Substitutions in a nanobody modelled against a cyanobacterial NTF2 family protein

The target is a nuclear transport factor 2 (NTF2) family protein from Cyanophyceae, possibly one domain of a longer chain.

Target sequence: MKSAEVVAITQPESEIERQEERRYQAMLDNDLVTLERLLGEELRYIHSNALIDSKASYIASLKAGAVQYQQIVRENVLTKVYSETAVVTGRILMTAIVRGEVRYIDNVFVNVWAKQKQGWQLIHYQPTPISR

Starting nanobody sequence: EVQLVESGGGTVQPGGSLRLSCEVSGTTYTNYVLGWDRQAPGKQRELVATINSRGKTYYADSVKGRFAISRDKDKNTVYLEMNNLKPEDTAVYYCDVPVIDRRKFTFERSWGQGTQVTVSS

Predicted complex (target, then binder):
């Protein structure tokens, strides 16, 4: 039986990984249109200092230039899809300008994506800072 | 290892212009964030301008509209054009390269020796 080659289609994990790349690229480009599409209305975006942004407050901070991402790299990324929910974990290094100061961010993280009418959207980001 | 050499500092009258240069050597730098800091006597070091790997620029409010950062990838050089200089711009200016080393998955940061800018009336 050769249904295996028909079944060997795009994995749902691969779709989430593409949306993750699109989101990080949009953060680096300050592409708010793309971020509006990828961020869910119930987003909780938790920063390394435990400040919590909503979708609206996160986008407002980027629009105002309060946060400007400089570099973003990840390693050890694991994506698991559970029906209409996806959980992404990994380690992330970022540099960003936050209110005129360069911040060096080294976290393990969890992202939660939910499948909405408009497609997959991020509904939760939470880091755990790595101390040196 | 990354080496940074700043140049272009000097003494200028208020309202004058200077162009600072920073030559970056020791590796290929097309993917680095490049920036300028400054430190006036008795003051804390402050970020002046950056240009990220995507070409997005940042300027401190105190210099916005007067300074322009750019890079020449062919020469591996970053520039800071400083116009309409004021006495409060007097400082040592440092080229700054905060780098993420993907192989070690860690931060590395390099500074140059600095170049003096003096704006005197």
């Amino acid at each position: 039986m050769k249904s295996a080659e028909v079944v060997a289609i795009t994995q749902p994990e691969s779709e989430i990984e593409r949306q993750e790349e699109r989101r990080y690229q949009a953060m680096l480009d300050n592409d708010l249109v793309t971020l509006e599409r990828l961020l869910g209305e119930e987003l909780r975006y938790i920063h390394s200092n435990a400040l919590i942004d909503s979708k609206a407050s996160y986008i407002a901070s980027l629009k105002a230039g309060a946060v400007q991402y400089q570099q973003i790299v990840r390693e050890n990324v694991l994506t698991k899809v559970y029906s209409e929910t996806a959980v992404v974990t990994g380690r992330i290094l970022m540099t960003a300008i936050v209110r005129g100061e360069v911040r060096y961010i080294d976290n393990v993280f969890v992202n939660v994506w939910a499948k909405q009418k408009q497609g997959w959207q991020l509904i939760h980001y939470q880091p755990t800072p790595i101390s040196r | 290892e990354v080496q940074l050499v700043e140049s272009g500092g000097g003494t200028v009258q208020p309202g004058g212009s200077l162009r600072l240069s920073c030559e970056v050597s020791g590796t290929t730098y097309t993917n680095y964030v490049l920036g300028w800091d400054r430190q006036a006597p008795g003051k804390q070091r402050e970020l002046v301008a950056t240009i990220n790997s995507r070409g997005k620029t940042y300027y401190a409010d105190s210099v916005k509209g007067r300074f322009a950062i750019s890079r020449d990838k062919d020469k591996n050089t970053v520039y800071l054009e400083m116009n309409n200089l004021k006495p409060e711009d007097t400082a040592v200016y440092y080229c700054d390269v905060p780098v993420i080393d993907r192989r070690k998955f860690t931060f590395e940061r390099s500074w140059g020796q600095g170049t003096q800018v003096t704006v005197s009336s």

The site spans the end of a target helix (Gln25 to Asp29), a stretch of strand from Gln68 to Glu75, and neighboring strands bearing Leu93, Ile97 and Tyr104. The nanobody binder meets it mainly through two loops, CDR2 and CDR3. Every structure and binding outcome here comes from computation, and none from experiment.

Numbering is sequential along each chain, with no antibody scheme applied. Substitutions are always in the binder, and each variant is built on and compared with the current lead, initially the starting design.

The first variant combines p.Val99Ile and p.Phe107Asn in CDR3. Val99 only grazes target Gln71, while Phe107 lies against target Leu93, Met94, Thr95, Tyr104 and Ile105. Predicted binding is greatly reduced, and no reliable complex emerges. Replacing a broad ring with a small amide probably leaves this largely nonpolar patch uncovered, though the added bulk at 99 may contribute.

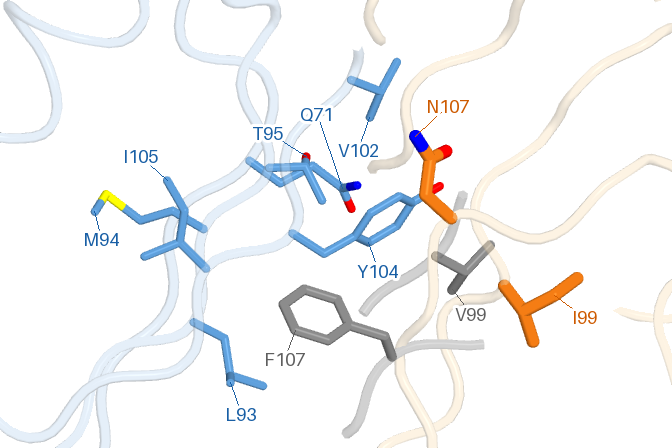
The p.Phe107Asn and p.Val99Ile variant is laid onto the earlier pose near target Gln71, Leu93 and Tyr104, with old side chains gray, new ones orange and target residues blue. In every panel, a dashed line is a polar contact in that particular model; some don't hold up in repeat predictions, and the text doesn't count them.

Next, p.Phe105Tyr and p.Phe107Tyr add a hydroxyl to two CDR3 rings. Phe105 covers target Val73 to Glu75 and Arg91 to Leu93, beside the patch under Phe107. The variant comes out far behind in the prediction, with no dependable pose. At least one ring may have no room or hydrogen-bond partner for a hydroxyl.

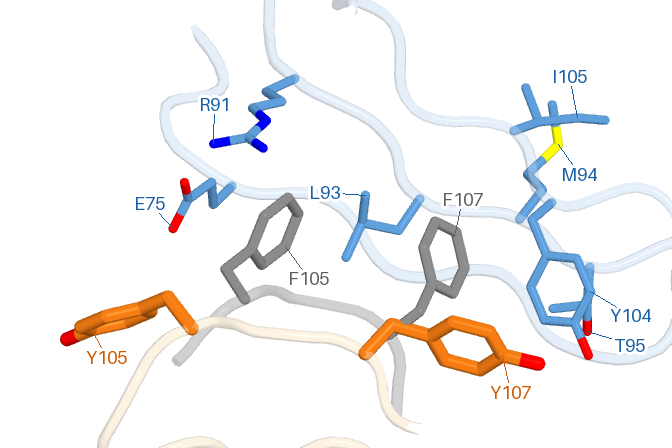
Here p.Phe107Tyr and p.Phe105Tyr are laid onto the earlier pose beside target Glu75, Leu93 and Tyr104.

Another variant pairs p.Lys56Arg in CDR2 with p.Ile100Val in CDR3. Lys56 hydrogen-bonds to the backbone of target Asp29, and Ile100 touches target Gln71, Val73 and Leu93. Predicted binding is improved, and both substitutions enter the current lead. Arg56 rests against target Asn30 and Gln68, hydrogen-bonding to the latter, while Val100 keeps Val73 and Leu93. Arginine's broad polar tip plausibly suits these amides, although the two effects cannot be separated.

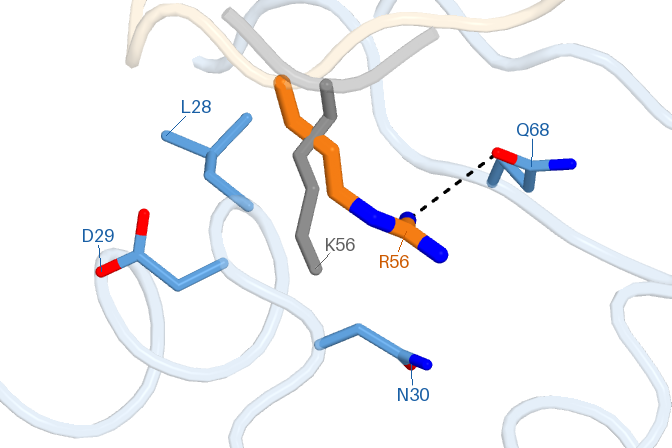
The p.Lys56Arg substitution is shown with target Asp29, Asn30 and Gln68.

With p.Arg56Thr and p.Asp96Gly, the residues replaced are that arginine and a CDR3 aspartate that just brushes target Tyr104. Predicted binding falls sharply. Thr56 hardly reaches the target, Gly96 makes no lasting contact, and binder Asn52 loses its hold on target Tyr69 and Gln70. Threonine seems too short here, and glycine may also loosen the base of CDR3.

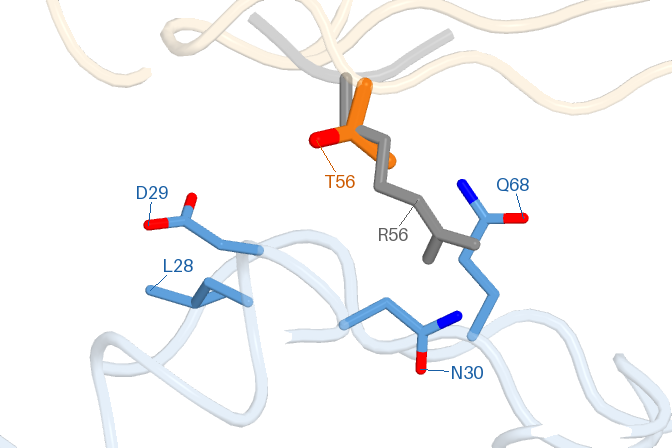
The p.Arg56Thr substitution appears beside target Leu28, Asn30 and Gln68.

The pair p.Ser53Trp and p.Arg109His alters CDR2 and CDR3. Ser53 hydrogen-bonds to the backbone of target Gln70, and Arg109 to target Tyr104. This variant trails by a wide margin in the prediction. Trp53 finds no stable contact, His109 touches Tyr104 without the hydrogen bond, and binder Asn52 loses its bonds to the target backbone. The bulky indole may disrupt CDR2's close approach.

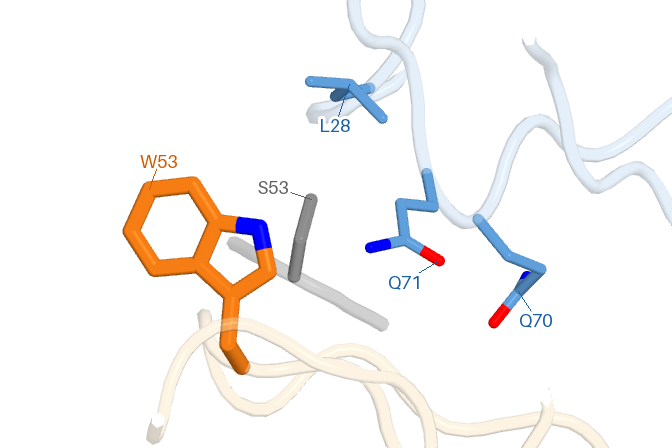
The p.Ser53Trp substitution is drawn with target Leu28, Gln70 and Gln71.

Then come p.Tyr58Phe and p.Phe105Lys. Tyr58, in CDR2, leans on target Ile97, while Phe105 spans target Val73 to Glu75, Arg91 and Leu93. Predicted binding is much reduced. Phe58 keeps Ile97 and adds target Gln68, but Lys105 packs only against Glu75, retaining a backbone hydrogen bond to Arg91. Lost nonpolar coverage at 105 is the likelier cause, even with an acidic neighbor for the lysine.

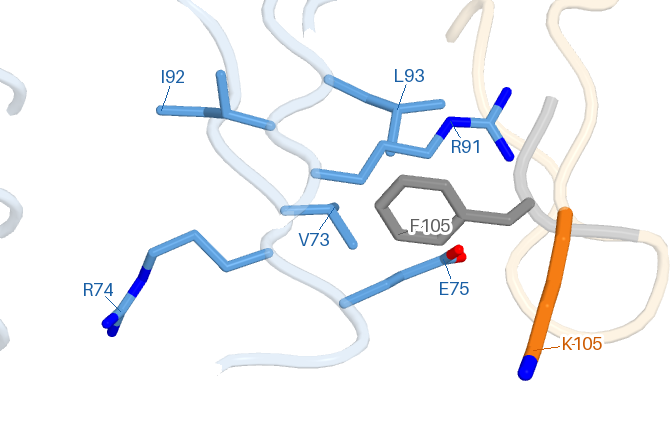
The p.Phe105Lys substitution is shown among target Val73, Glu75, Arg91 and Leu93.

In p.Tyr58Arg with p.Phe107Ser, the rings exchanged are those on target Ile97 and on the target patch around Leu93 and Tyr104. The prediction puts this variant far behind and yields no trustworthy pose. Both nonpolar surfaces lose an aromatic partner, and either loss could be responsible.

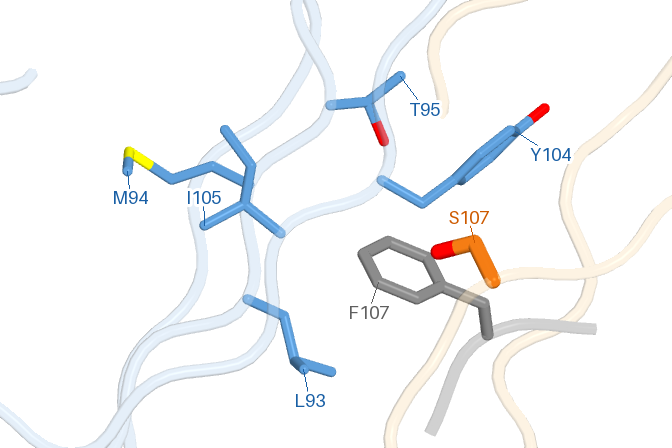
The p.Phe107Ser substitution is laid onto the earlier pose near target Leu93, Met94 and Tyr104.

The following variant carries p.Arg54Phe and p.Val100Trp. Arg54, in CDR2, lies along target Gln25 and Leu28 and forms a salt bridge with Asp29; Val100 touches target Val73 and Leu93. Predicted binding drops steeply, and the complex cannot be placed with confidence. Phenylalanine cannot pair with an acid, and tryptophan may be too large for its spot.

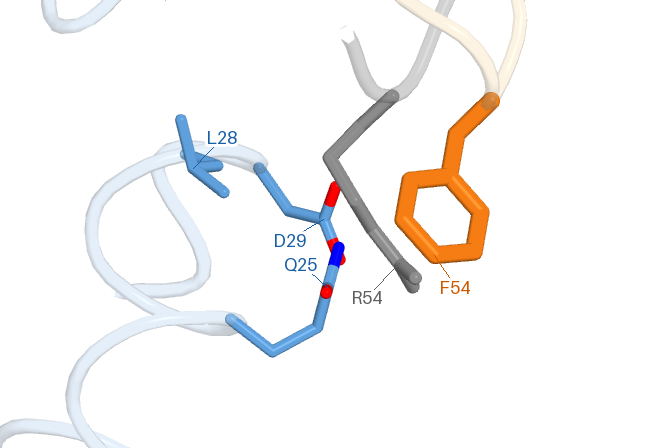
The p.Arg54Phe substitution is shown with target Gln25, Leu28 and Asp29.

Next are p.Pro98Arg and p.Arg109Glu, both in CDR3. Pro98 rests on target Tyr104, which Arg109 also touches and hydrogen-bonds. The variant comes out ahead in the prediction and becomes the current lead. Arg98 hydrogen-bonds to target Gln70, bonds through its backbone to Gln71, and lies against Val102 and Tyr104. Glu109 maintains a hydrogen bond to Tyr104. Arginine's reach across the strands may explain the gain, but neither substitution is tested alone.

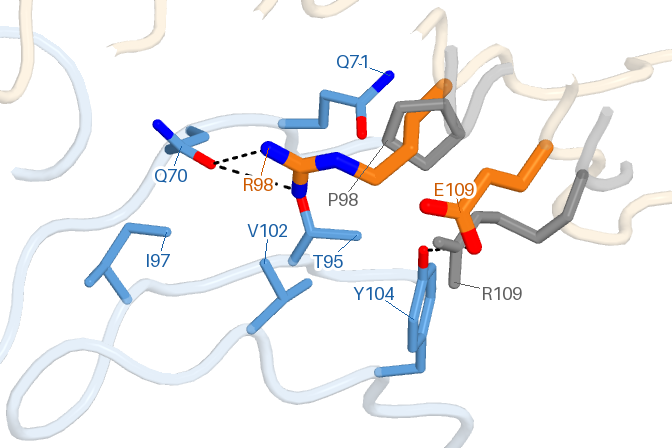
The p.Pro98Arg and p.Arg109Glu substitutions appear with target Gln70, Gln71, Val102 and Tyr104.

The substitutions p.Arg54Lys and p.Arg98Ala replace the arginine paired with target Asp29 and the one spanning target Gln70 to Tyr104. Predicted binding is greatly reduced. Lys54 hydrogen-bonds to target Gln25 but forms no salt bridge, and Ala98 keeps only Tyr104. Positive charge alone evidently does not secure the Asp29 pairing, and alanine's short reach probably adds to the loss.

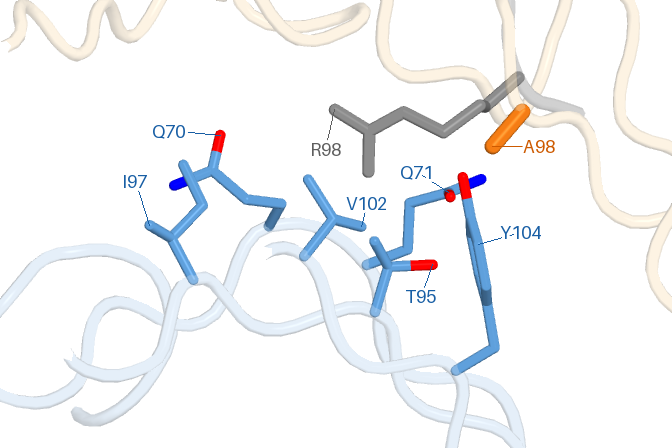
The p.Arg98Ala substitution is drawn beside target Gln70, Gln71 and Tyr104.

Another variant joins p.Tyr58Asn to p.Arg102Thr. Tyr58 contacts target Ile97, and Arg102, in CDR3, contacts target Val73. It comes out behind in the prediction. Both contacts survive and Asn58 gains a hydrogen bond to target Gln68, but binder Arg98 loses its bond to target Gln70. That indirect change may matter, though the local contacts do not explain the decline.

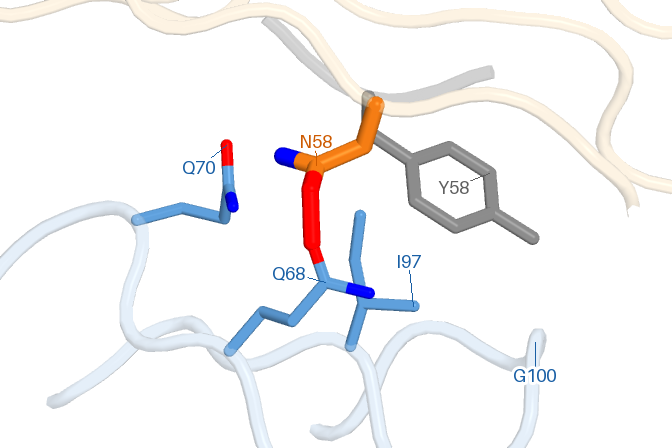
The p.Tyr58Asn substitution is shown with target Gln68, Gln70 and Ile97.

With p.Phe105Ile and p.Phe107Arg, both CDR3 phenylalanines flanking target Leu93 change again. Predicted binding is reduced. Ile105 retains only target Glu75 and Leu93, while Arg107 touches target Tyr104 and hydrogen-bonds to the backbone of target Met94 and Ile105. These polar bonds may help preserve a pose, but apparently do not make up for the rings' wider coverage.

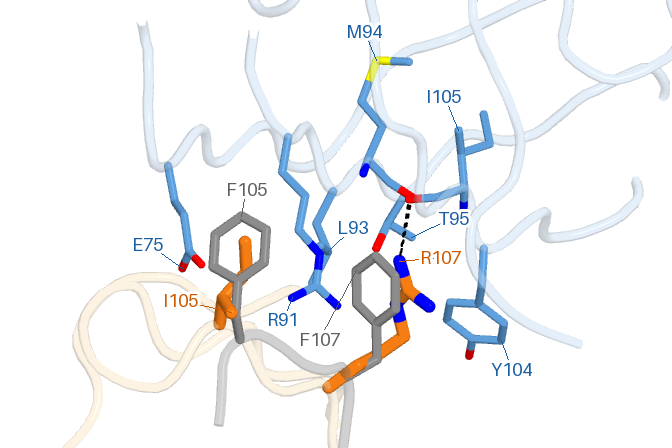
The p.Phe105Ile and p.Phe107Arg substitutions appear with target Glu75, Leu93, Met94 and Tyr104.

Then p.Val33Asn is combined with p.Arg54Leu. Val33, in CDR1, sits against target Gln70 and Gln71, and Arg54 pairs with target Asp29. The result is a large reduction in predicted binding. Asn33 hydrogen-bonds to Gln71, and Leu54 keeps target Leu28 but cannot form the salt bridge. Binder Asn52 and Arg98 also lose bonds to the target glutamines, suggesting a disturbed polar network.

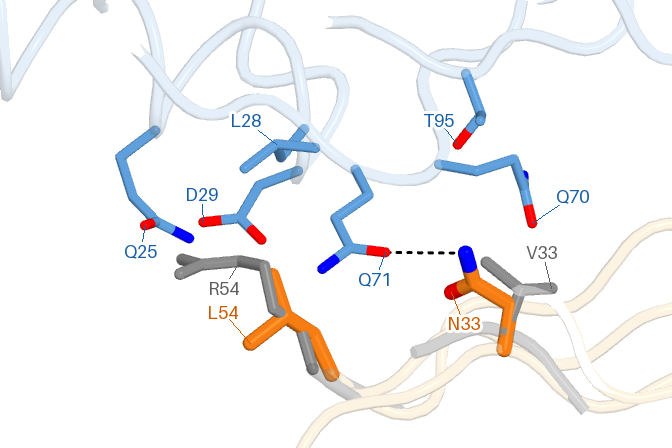
The p.Arg54Leu and p.Val33Asn substitutions are drawn with target Leu28, Asp29, Gln70 and Gln71.

The next pair is p.Val33Thr and p.Thr106Phe. Val33 touches both target glutamines, while Thr106, in CDR3, only skims target Leu93. The prediction places this variant behind the current lead. Thr33 hydrogen-bonds to Gln71 but gives up Gln70, and Phe106 reaches target Arg132. Valine's packing may be worth more than the new bond, although Phe106 could also be the cause.

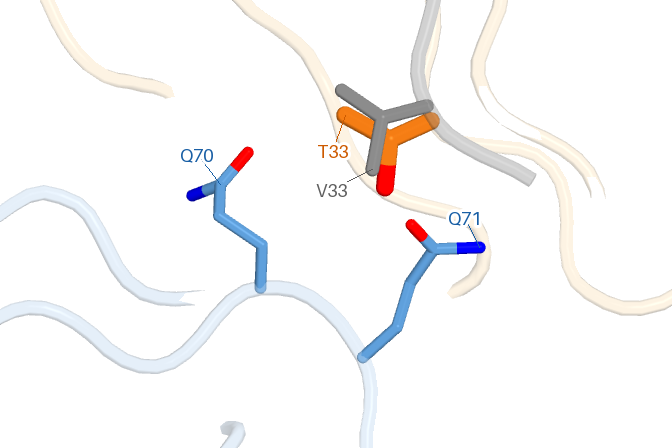
The p.Val33Thr substitution is shown with target Gln70 and Gln71.

In another variant, p.Arg98Pro restores the starting residue alongside p.Phe107Lys. Arg98 bonds to target Gln70 and Gln71, and Phe107 covers target Leu93 to Thr95 and Tyr104. Predicted binding is severely reduced, with no reliable pose. Earlier leads dock with Pro98, which points toward Lys107, though the proline now sits in a different background.

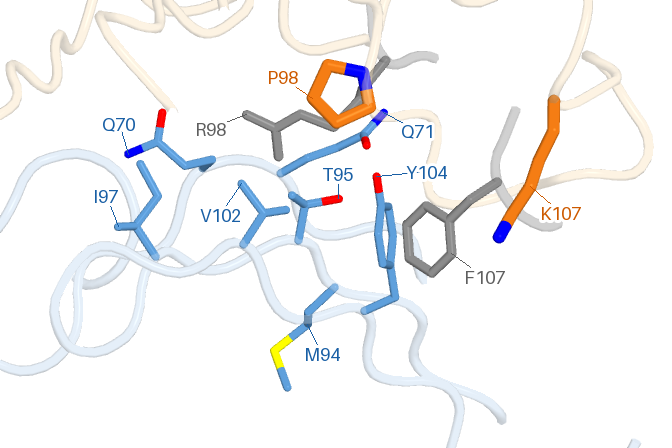
The p.Arg98Pro and p.Phe107Lys substitutions are shown near target Gln70, Met94 and Tyr104.

The substitutions p.Thr57Asn and p.Tyr58Ser are neighbors in CDR2. The backbone of Thr57 hydrogen-bonds to target Gln68, and Tyr58 rests on target Ile97. This variant falls far behind in the prediction. Asn57 has no persistent contact, Ser58 makes only glancing ones, and binder Arg98 loses its bond to target Gln70. Serine is probably too small to cover Ile97, and the change at 57 may shift the backbone.

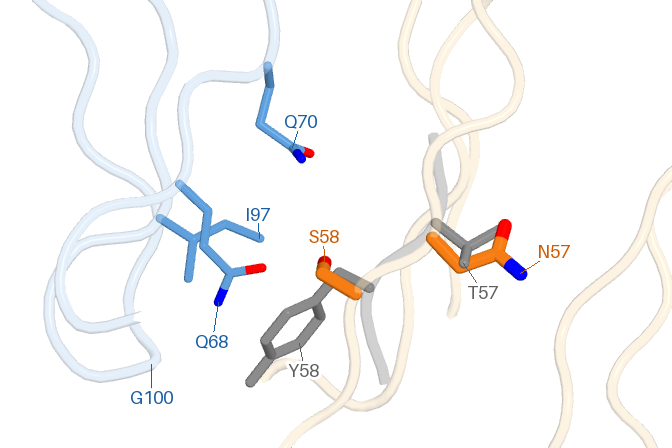
The p.Tyr58Ser and p.Thr57Asn substitutions appear with target Gln68, Gln70 and Ile97.

Next come p.Val100Leu and p.Asp101Asn in CDR3. In the current lead, Val100 touches target Val73, and Asp101 has no lasting target contact. Predicted binding is improved, and both substitutions are carried forward. Leu100 still touches Val73 and Asn101 remains free, so the contacts do not explain the gain. A snugger fit or the removal of a negative charge is possible.

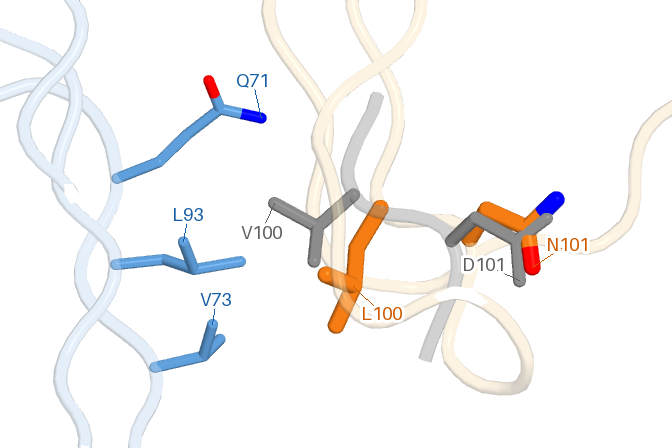
The p.Val100Leu and p.Asp101Asn substitutions are drawn near target Gln71, Val73 and Leu93.

A further variant combines p.Val33Gln and p.Leu100Phe, replacing the residues on target Gln70 and Gln71 and on target Val73. It comes out behind in the prediction. Gln33 keeps both glutamines and Phe100 adds target Leu93, but binder Arg98 loses hydrogen bonds to target Gln70 and Thr95. The larger side chains may crowd that network.

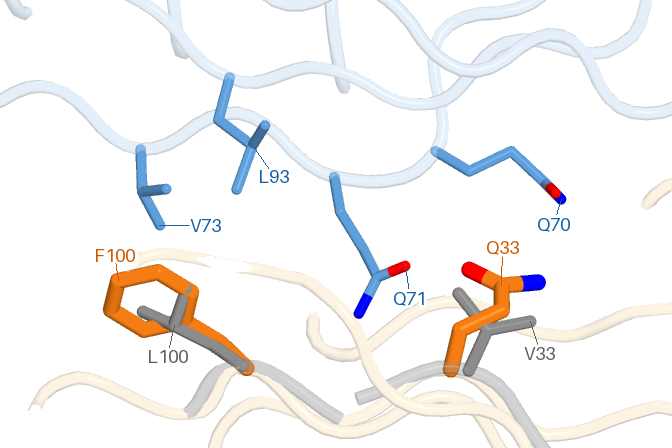
The p.Val33Gln and p.Leu100Phe substitutions are shown with target Gln70, Gln71, Val73 and Leu93.

The best design overall carries p.Lys56Arg, p.Pro98Arg, p.Ile100Leu (by way of valine), p.Asp101Asn and p.Arg109Glu. Its predicted binding is greatly improved over the start, and its interface is modelled with confidence.

Final nanobody sequence: EVQLVESGGGTVQPGGSLRLSCEVSGTTYTNYVLGWDRQAPGKQRELVATINSRGRTYYADSVKGRFAISRDKDKNTVYLEMNNLKPEDTAVYYCDVRVLNRRKFTFEESWGQGTQVTVSS

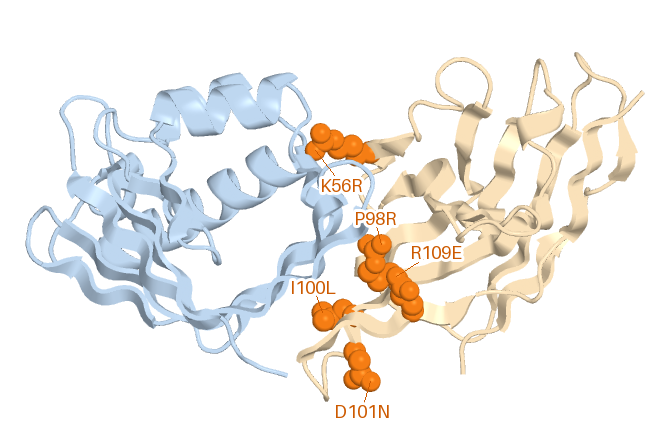
The whole final complex is shown with the target pale blue, the binder pale orange and side chains that differ from the start as orange spheres.

Because substitutions come in pairs, the preferences at individual positions are inferences. On the target's strands, the predictions favor phenylalanine at binder 105 and 107, covering the surface from Val73 through Leu93 to Tyr104. They also favor a medium aliphatic residue such as leucine at binder 100 against target Val73, and tyrosine at binder 58 over target Ile97.

For the polar parts of the site, the predictions favor long arginine side chains: binder 54 pairs with target Asp29, binder 56 reaches target Leu28 to Asn30 and Gln68, and binder 98 links target Gln70, Gln71, Thr95 and Tyr104. Around them, the favored design has compact Val33, Ser53 and Thr57 near the target's glutamines, and Glu109 hydrogen-bonded to target Tyr104.

The predictions argue against replacing either phenylalanine, even with tyrosine, shortening those arginines, placing aromatic bulk at binder 53 or 100, or making binder 33 polar. A new hydrogen bond is not enough to improve predicted binding when it comes at the cost of broad packing, the salt bridge or the network around target Gln70.